The binder covers a surface of helices and loops on the probable nicotinate-nucleotide adenylyltransferase of Borrelia turicatae, where aromatic side chains lie among charged ones. It is a minibinder of 64 residues with two helices. All structures and effects on binding described here are computed predictions, not laboratory measurements.

Target sequence: MRIAILGGTYNPVHVGHMFLAKEIEHFLNVDKILFIPTHKPVHKCVENISVKDRIAMLKLAVQHENNMFIDECDIINGGITYTVDTIACIRNKYVHDDIYLVIGDDLFESFDSWKNPEKIIDSVNLVVVHRIYSERLVSRFKHTYIDNRIFSISSSEIRSRIEQGLPVDYLLPFDVLQYIKSNNLYVKGK

Starting binder sequence: LSAQERRRLQLRADLQAALAEYSRAMRRWFRIVAEDGPDSRRAREQLAYIERIVARIDRLLRAG

Structure prediction before any mutation:
């Protein structure tokens, strides 16, 4: 099979993530999307939210998608995992499948400094999406760009709006919105 | 439904429709490029259409 893997904090997952996943599925003609939530976010605010809440919201976001799944390799490994180690974990489950590692251009910019980037390139097809640069970055590493448009939506803006009591209804999958409301996630002072 | 609730429901519907339209427009653009090349009149017109959809999506995202 052809499998795309999408790492992230998903704090929370939002319509931008789901839309990007569908664009990746069509552009790469993959059979399966794996969302890989990180145990430790990129050192940012995870106040008001546990790892279990982030996984629960991801499950709700993908519940009606026949080809989208969650892989907890990074969570199980305690969140101190390099991408090369996460890929090894995934490869043990998908021995002969074509794996597409999808990363934002913000992460691709520093890919040369990752642990064992050559080993990553040998194991997966590296795919880059536009997150912060409208132009393609130059790199010595083999890769494919999706050439997507950048939309102004982020989890941090959503968290900020909830804290301020501003509307977020249209930015989240419906059941994710209900989960956030029912559990009082991201509210001020919690 | 209050006026505010109607607005939020409409924003959700409009955003979902715009994203779906964007996805269809991008797939059409790739077909046109494969048939006519990336610099063809058809490809350039389709890309201009996609840019209008992107602008609409961005307006919807800011509308809260």
């Amino acid at each position: 099979m052809r499998i795309a893997i999408l790492g992230g904090t998903y704090n929370p997952v939002h319509v931008g993530h789901m839309f990007l996943a569908k664009e990746i599925e069509h552009f790469l003609n993959v059979d399966k999307i794996l969302f890989i939530p990180t145990h430790k976010p990129v050192h940012k605010c995870v106040e008001n939210i546990s790892v279990k809440d982030r996984i629960a919201m991801l499950k709700l976001a993908v519940q009606h998608e026949n080809n989208m799944f969650i892989d907890e390799c990074d969570i199980i490994n305690g969140g101190i995992t390099y991408t090369v180690d996460t890929i090894a974990c995934i490869r043990n489950k998908y021995v002969h499948d074509d794996i597409y590692l999808v990363i934002g251009d913000d992460l691709f910019e520093s890919f040369d400094s990752w642990k064992n980037p050559e080993k990553i390139i040998d194991s997966v097809n590296l795919v880059v999406v536009h997150r912060i640069y409208s132009e393609r970055l130059v790199s010595r590493f083999k890769h494919t760009y999706i050439d997507n448009r950048i939309f102004s939506i982020s989890s941090s803006e959503i968290r900020s709006r909830i804290e301020q009591g501003l509307p977020v209804d249209y930015l989240l999958p419906f059941d994710v919105l209900q989960y956030i409301k029912s559990n009082n996630l991201y509210v001020k002072g919690k | 439904l209050s006026a505010q609730e109607r607005r939020r429901l409409q924003l959700r519907a409009d955003l979902q429709a715009a994203l779906a339209e964007y996805s269809r427009a991008m797939r059409r653009w790739f077909r046109i490029v494969a048939e006519d090349g990336p610099d063809s009149r058809r490809a350039r017109e389709q890309l201009a259409y996609i840019e209008r959809i992107v602008a609409r999506i961005d307006r919807l995202l800011r509308a809260g």

The first trial, L15->E in helix 1, is predicted to be severely damaging. Binder L15 rests against target Y170, and with glutamate there the binder cannot be placed reliably. The likely cost is burying a charge against an aromatic ring.

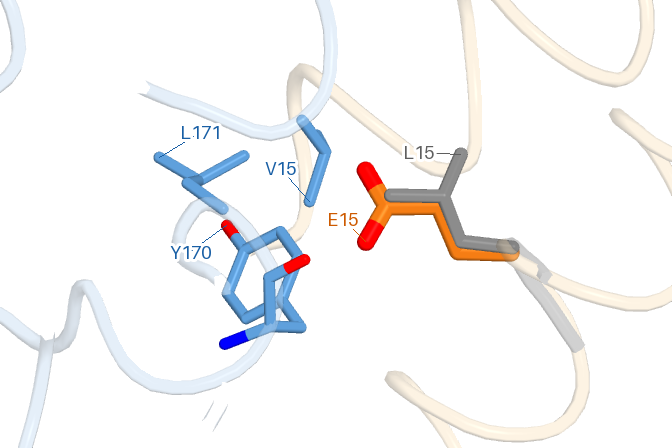
L15->E overlaid on the earlier pose, with the old side chain gray, the new one orange and target V15, Y170 and L171 blue. Throughout, dashed lines are the polar contacts of just the one model drawn; a bond that most other predictions lack is treated as absent in the text.

With Y22->R, also in helix 1, the modelled interface deteriorates sharply. The tyrosine lies against target F19, R149 and F151 and hydrogen bonds to the R149 backbone. Arginine leaves the pose uncertain, plausibly because it removes the ring and brings a positive charge beside R149.

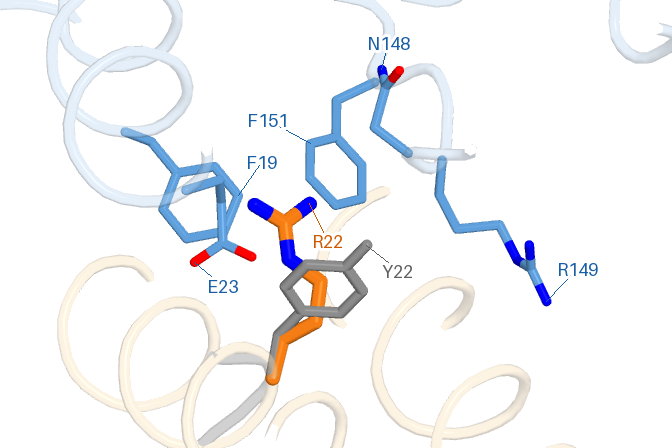
Y22->R overlaid on the earlier pose, near target F19, R149 and F151.

The pair Y22->H/M26->K underperforms badly in silico and yields no dependable complex. Histidine may be too small and polar to replace the tyrosine, though the mutation of binder M26, which only grazes target E23 and D147, could contribute.

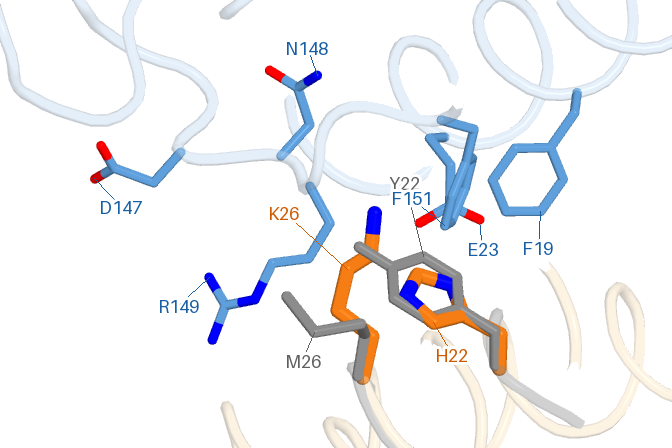
Y22->H/M26->K overlaid on the earlier pose, near target F19, E23, D147 and R149.

G64->P, at the binder's C-terminus, is predicted to be advantageous and is carried forward. The glycine backbone hydrogen bonds to target Y170. Proline only brushes P167 and Y170, while binder A63 takes over the bond. Its ring may help by stiffening a flexible tail.

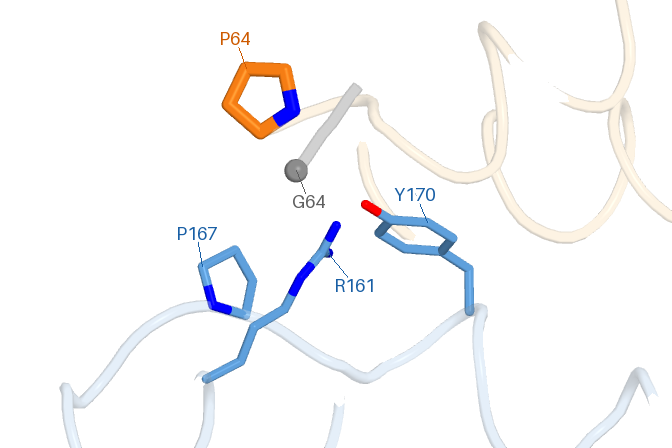
G64->P beside target R161, P167 and Y170.

On this background, R12->L makes the modelled interface much worse. Binder R12, in helix 1, hydrogen bonds to the backbone of target D169 and L172 and leans on Y170 and F174. A leucine side chain cannot make those bonds, which probably explains why no clear pose remains.

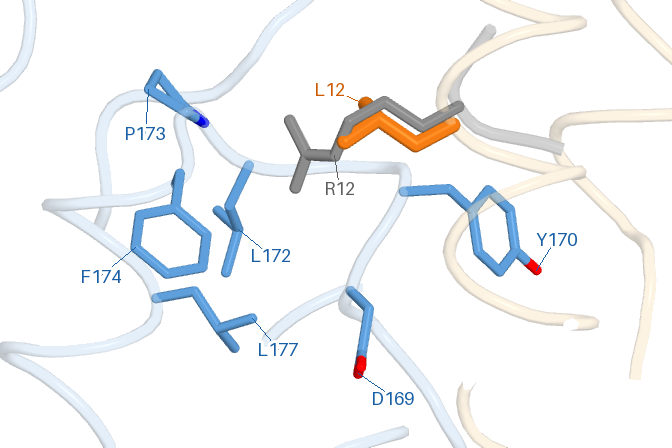
R12->L beside target D169, Y170, L172 and F174.

F30->H/L61->Q underperforms the best design so far in silico. Binder F30 meets target F27, while L61 in helix 2 sits against target F151, S152 and I153 and bonds through its backbone to R161. Both mutations make a hydrophobic contact more polar, and either could account for the uncertain placement.

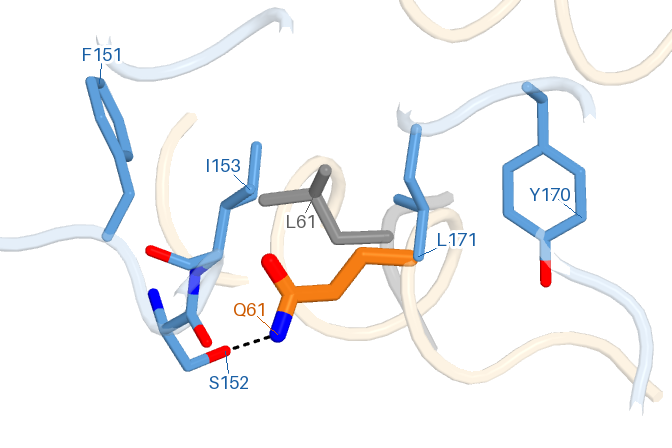
L61->Q beside target F151, S152 and I153.

L61->P alone is predicted to be highly damaging, with no trustworthy pose. Proline lacks both leucine's reach toward target F151 and I153 and the amide hydrogen a helix needs, so it may also disturb the backbone bond to R161.

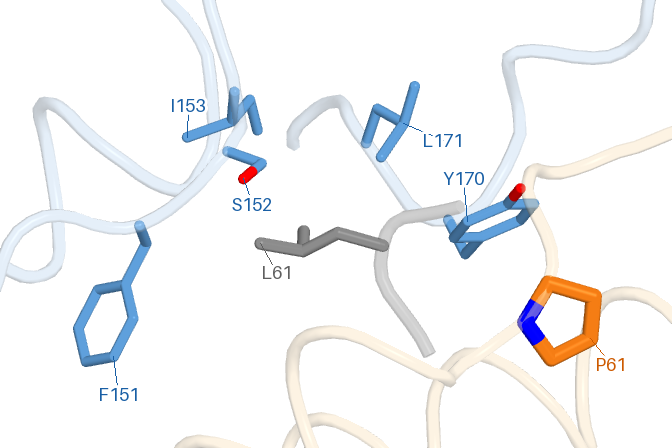
L61->P overlaid on the earlier pose, near target F151, S152 and I153.

The modelled interface deteriorates greatly with R12->A/L19->G, and the binder's position becomes unclear. Alanine cannot keep the bonds to target D169 and L172, and glycine removes the side chain that covers target F19. The two losses cannot be weighed separately.

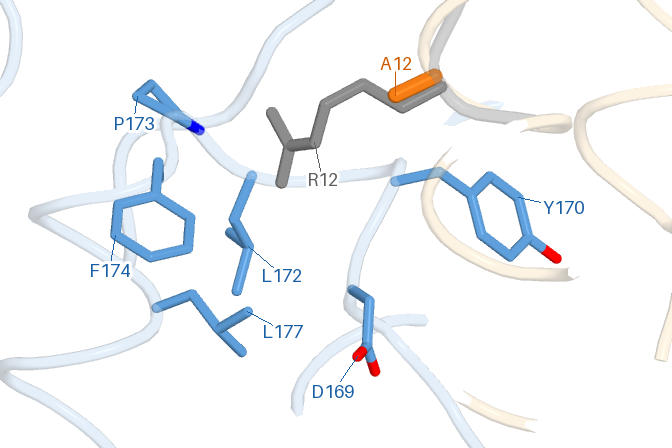
R12->A overlaid on the earlier pose, near target D169, Y170 and L172.

Y22->F/D58->E underperforms by a wide margin in silico, giving no reliable pose. In the best design so far, binder Y22 and D58 hydrogen bond to the backbone of target R149 and S152, respectively. Such bonds need precise geometry, so removing the hydroxyl, lengthening the acid, or both may be responsible.

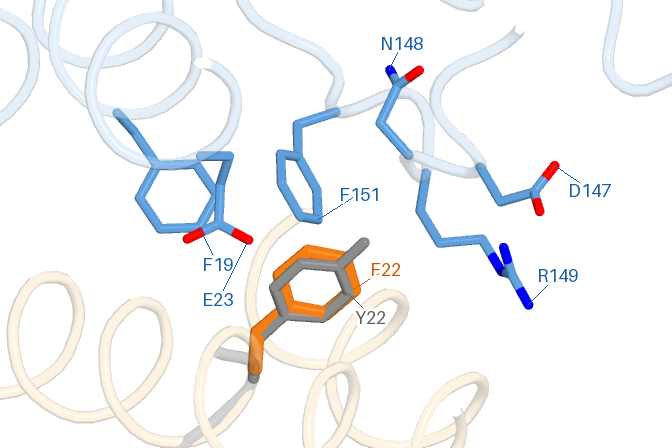
Y22->F overlaid on the earlier pose, near target F19, R149 and F151.

L19->E/R62->E is predicted to be very damaging. One acid replaces the leucine against target F19, and the other replaces an arginine that hydrogen bonds to target S152. No convincing complex results; a charge on the F19 ring is a plausible cause, but it is not tested alone.

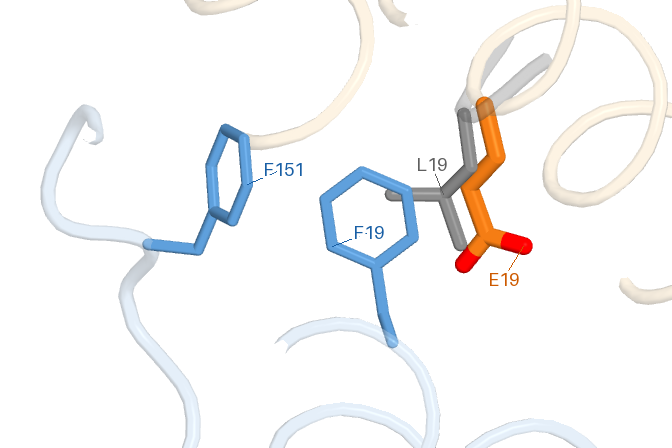
L19->E overlaid on the earlier pose, near target F19 and F151.

With E51->D in helix 2, the modelled interface improves, and the mutation is kept. Both acids form a salt bridge with target R149, but now binder L19 also reaches F151 and binder I50 touches R149. The shorter side chain may let the binder settle closer to this loop.

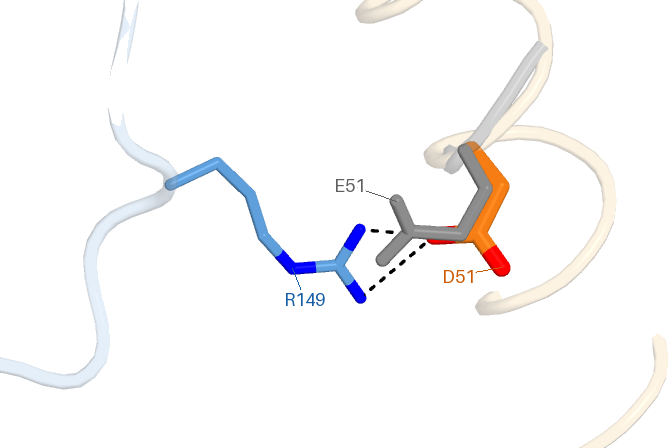
E51->D beside target R149.

R8->L/L61->V outperforms the best design so far in silico, and both mutations stay. Binder R8 in helix 1 lies against target D169, whereas leucine spans P167, D169 and Y170. At position 61, valine gives up target F151 and S152, keeps I153 and the backbone bond to R161, and adds L171 and a backbone bond to Y170. Either mutation may help by fitting more closely around Y170.

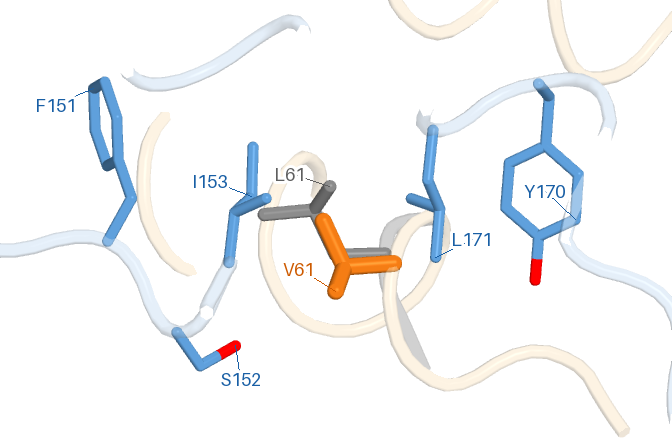
L61->V beside target F151, I153, Y170 and L171.

After S23->L/I50->G, the modelled interface deteriorates severely, leaving no well-defined pose. Leucine cannot replace the serine's hydrogen bond to target E23. Binder I50 has only slight contact with R149, but glycine could weaken helix 2, so the blame may lie with either.

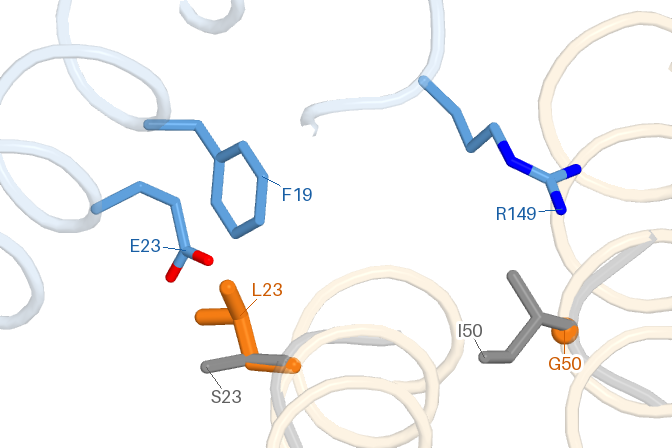
S23->L/I50->G overlaid on the earlier pose, near target F19, E23 and R149.

L15->H is predicted to be strongly damaging. As with glutamate, replacing the leucine against target Y170 leaves the binder without a credible placement. The two trials suggest that this site needs a nonpolar side chain.

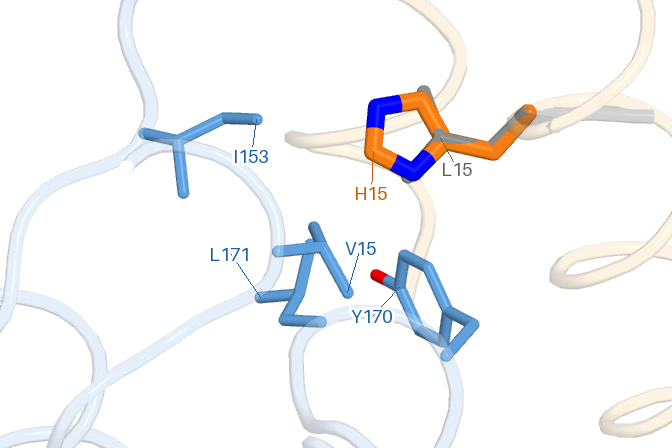
L15->H overlaid on the earlier pose, near target V15, I153, Y170 and L171.

In helix 2, V54->W underperforms in silico. Tryptophan keeps valine's contacts with target R149 and F151 and adds F19 and I150, while binder Y22, S23 and M26 gain contacts with E23, H26 and F27, respectively. However, binder L19 and Y22 both lose F151, and Y22 loses its bond to the R149 backbone. The bulky ring seems to displace contacts worth more than those it brings.

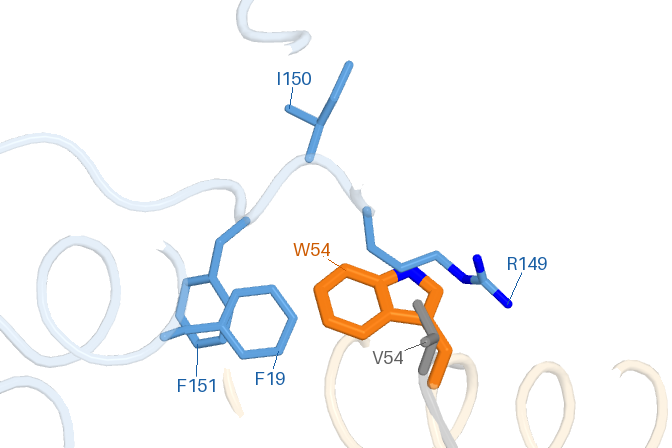
V54->W with the old binder overlaid on the new pose, near target F19, R149, I150 and F151.

I50->E is predicted to be damaging. Glutamate turns a glancing contact with target R149 into a salt bridge, so the contacts do not explain the result.

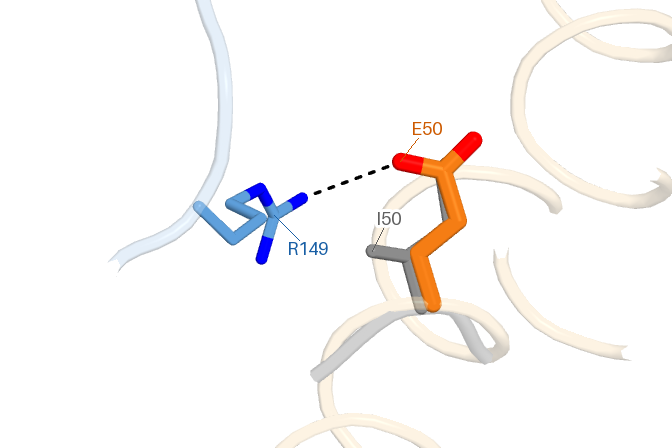
I50->E beside target R149.

The modelled interface improves with I50->W/L60->I, and both are retained. The old side chains only skim the target, whereas W50 lies against target N148 and R149, and I60 against Y170. Binder M26 gains F27 and N148, and F30 gains D147, although D58 loses a hydrogen bond to S152. Broader packing probably explains the gain, but neither mutation is isolated.

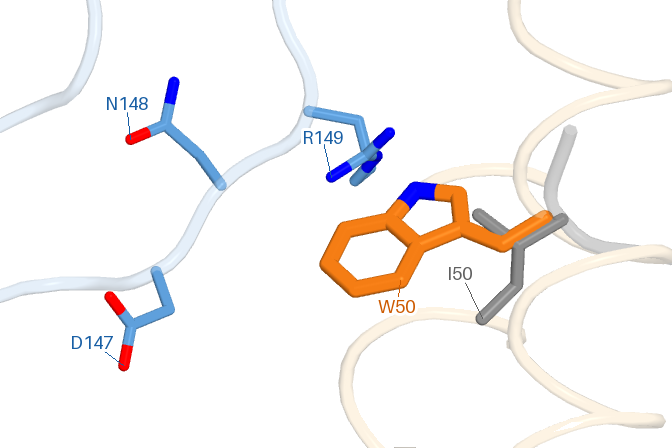
I50->W beside target D147, N148 and R149.

The best design overall carries R8->L/I50->W/E51->D/L60->I/L61->V/G64->P. It far outperforms the start in silico, and its interface is predicted with confidence.

Final binder sequence: LSAQERRLLQLRADLQAALAEYSRAMRRWFRIVAEDGPDSRRAREQLAYWDRIVARIDRIVRAP

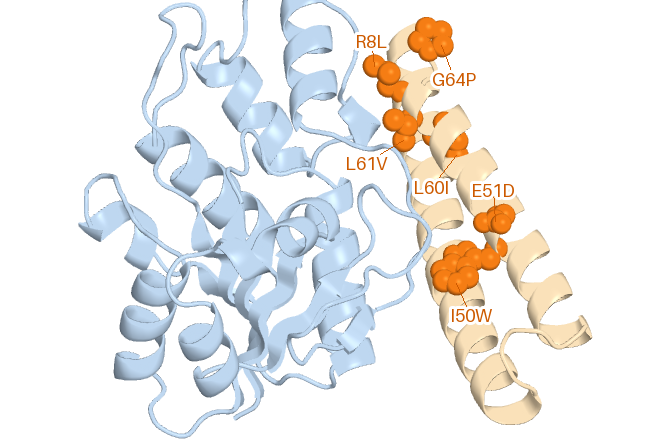
The final complex, with the target pale blue, the binder pale orange and side chains that differ from the start as orange spheres.

The predictions favor a binder that covers two aromatic patches. Around target Y170, they favor nonpolar side chains, most clearly L15, accompanied by L8, L11, I60 and V61, with R12 bonding to the nearby target backbone and proline ending the chain. Around target F19, R149 and F151, they favor Y22 with its ring and hydroxyl, a compact V54 and the short acid D51. Hydrophobic L19, F30 and W50 and hydrogen-bonding S23 and D58 also appear suitable, though the evidence comes only from paired mutations.

The predictions disfavor polar or charged groups at position 15, replacement of R12 or Y22, a bulky ring at 54, an acid at 50 and proline at 61. Glycine within the helices is also suspect. Added contacts seem to help most when the existing packing on target F151 and Y170 survives.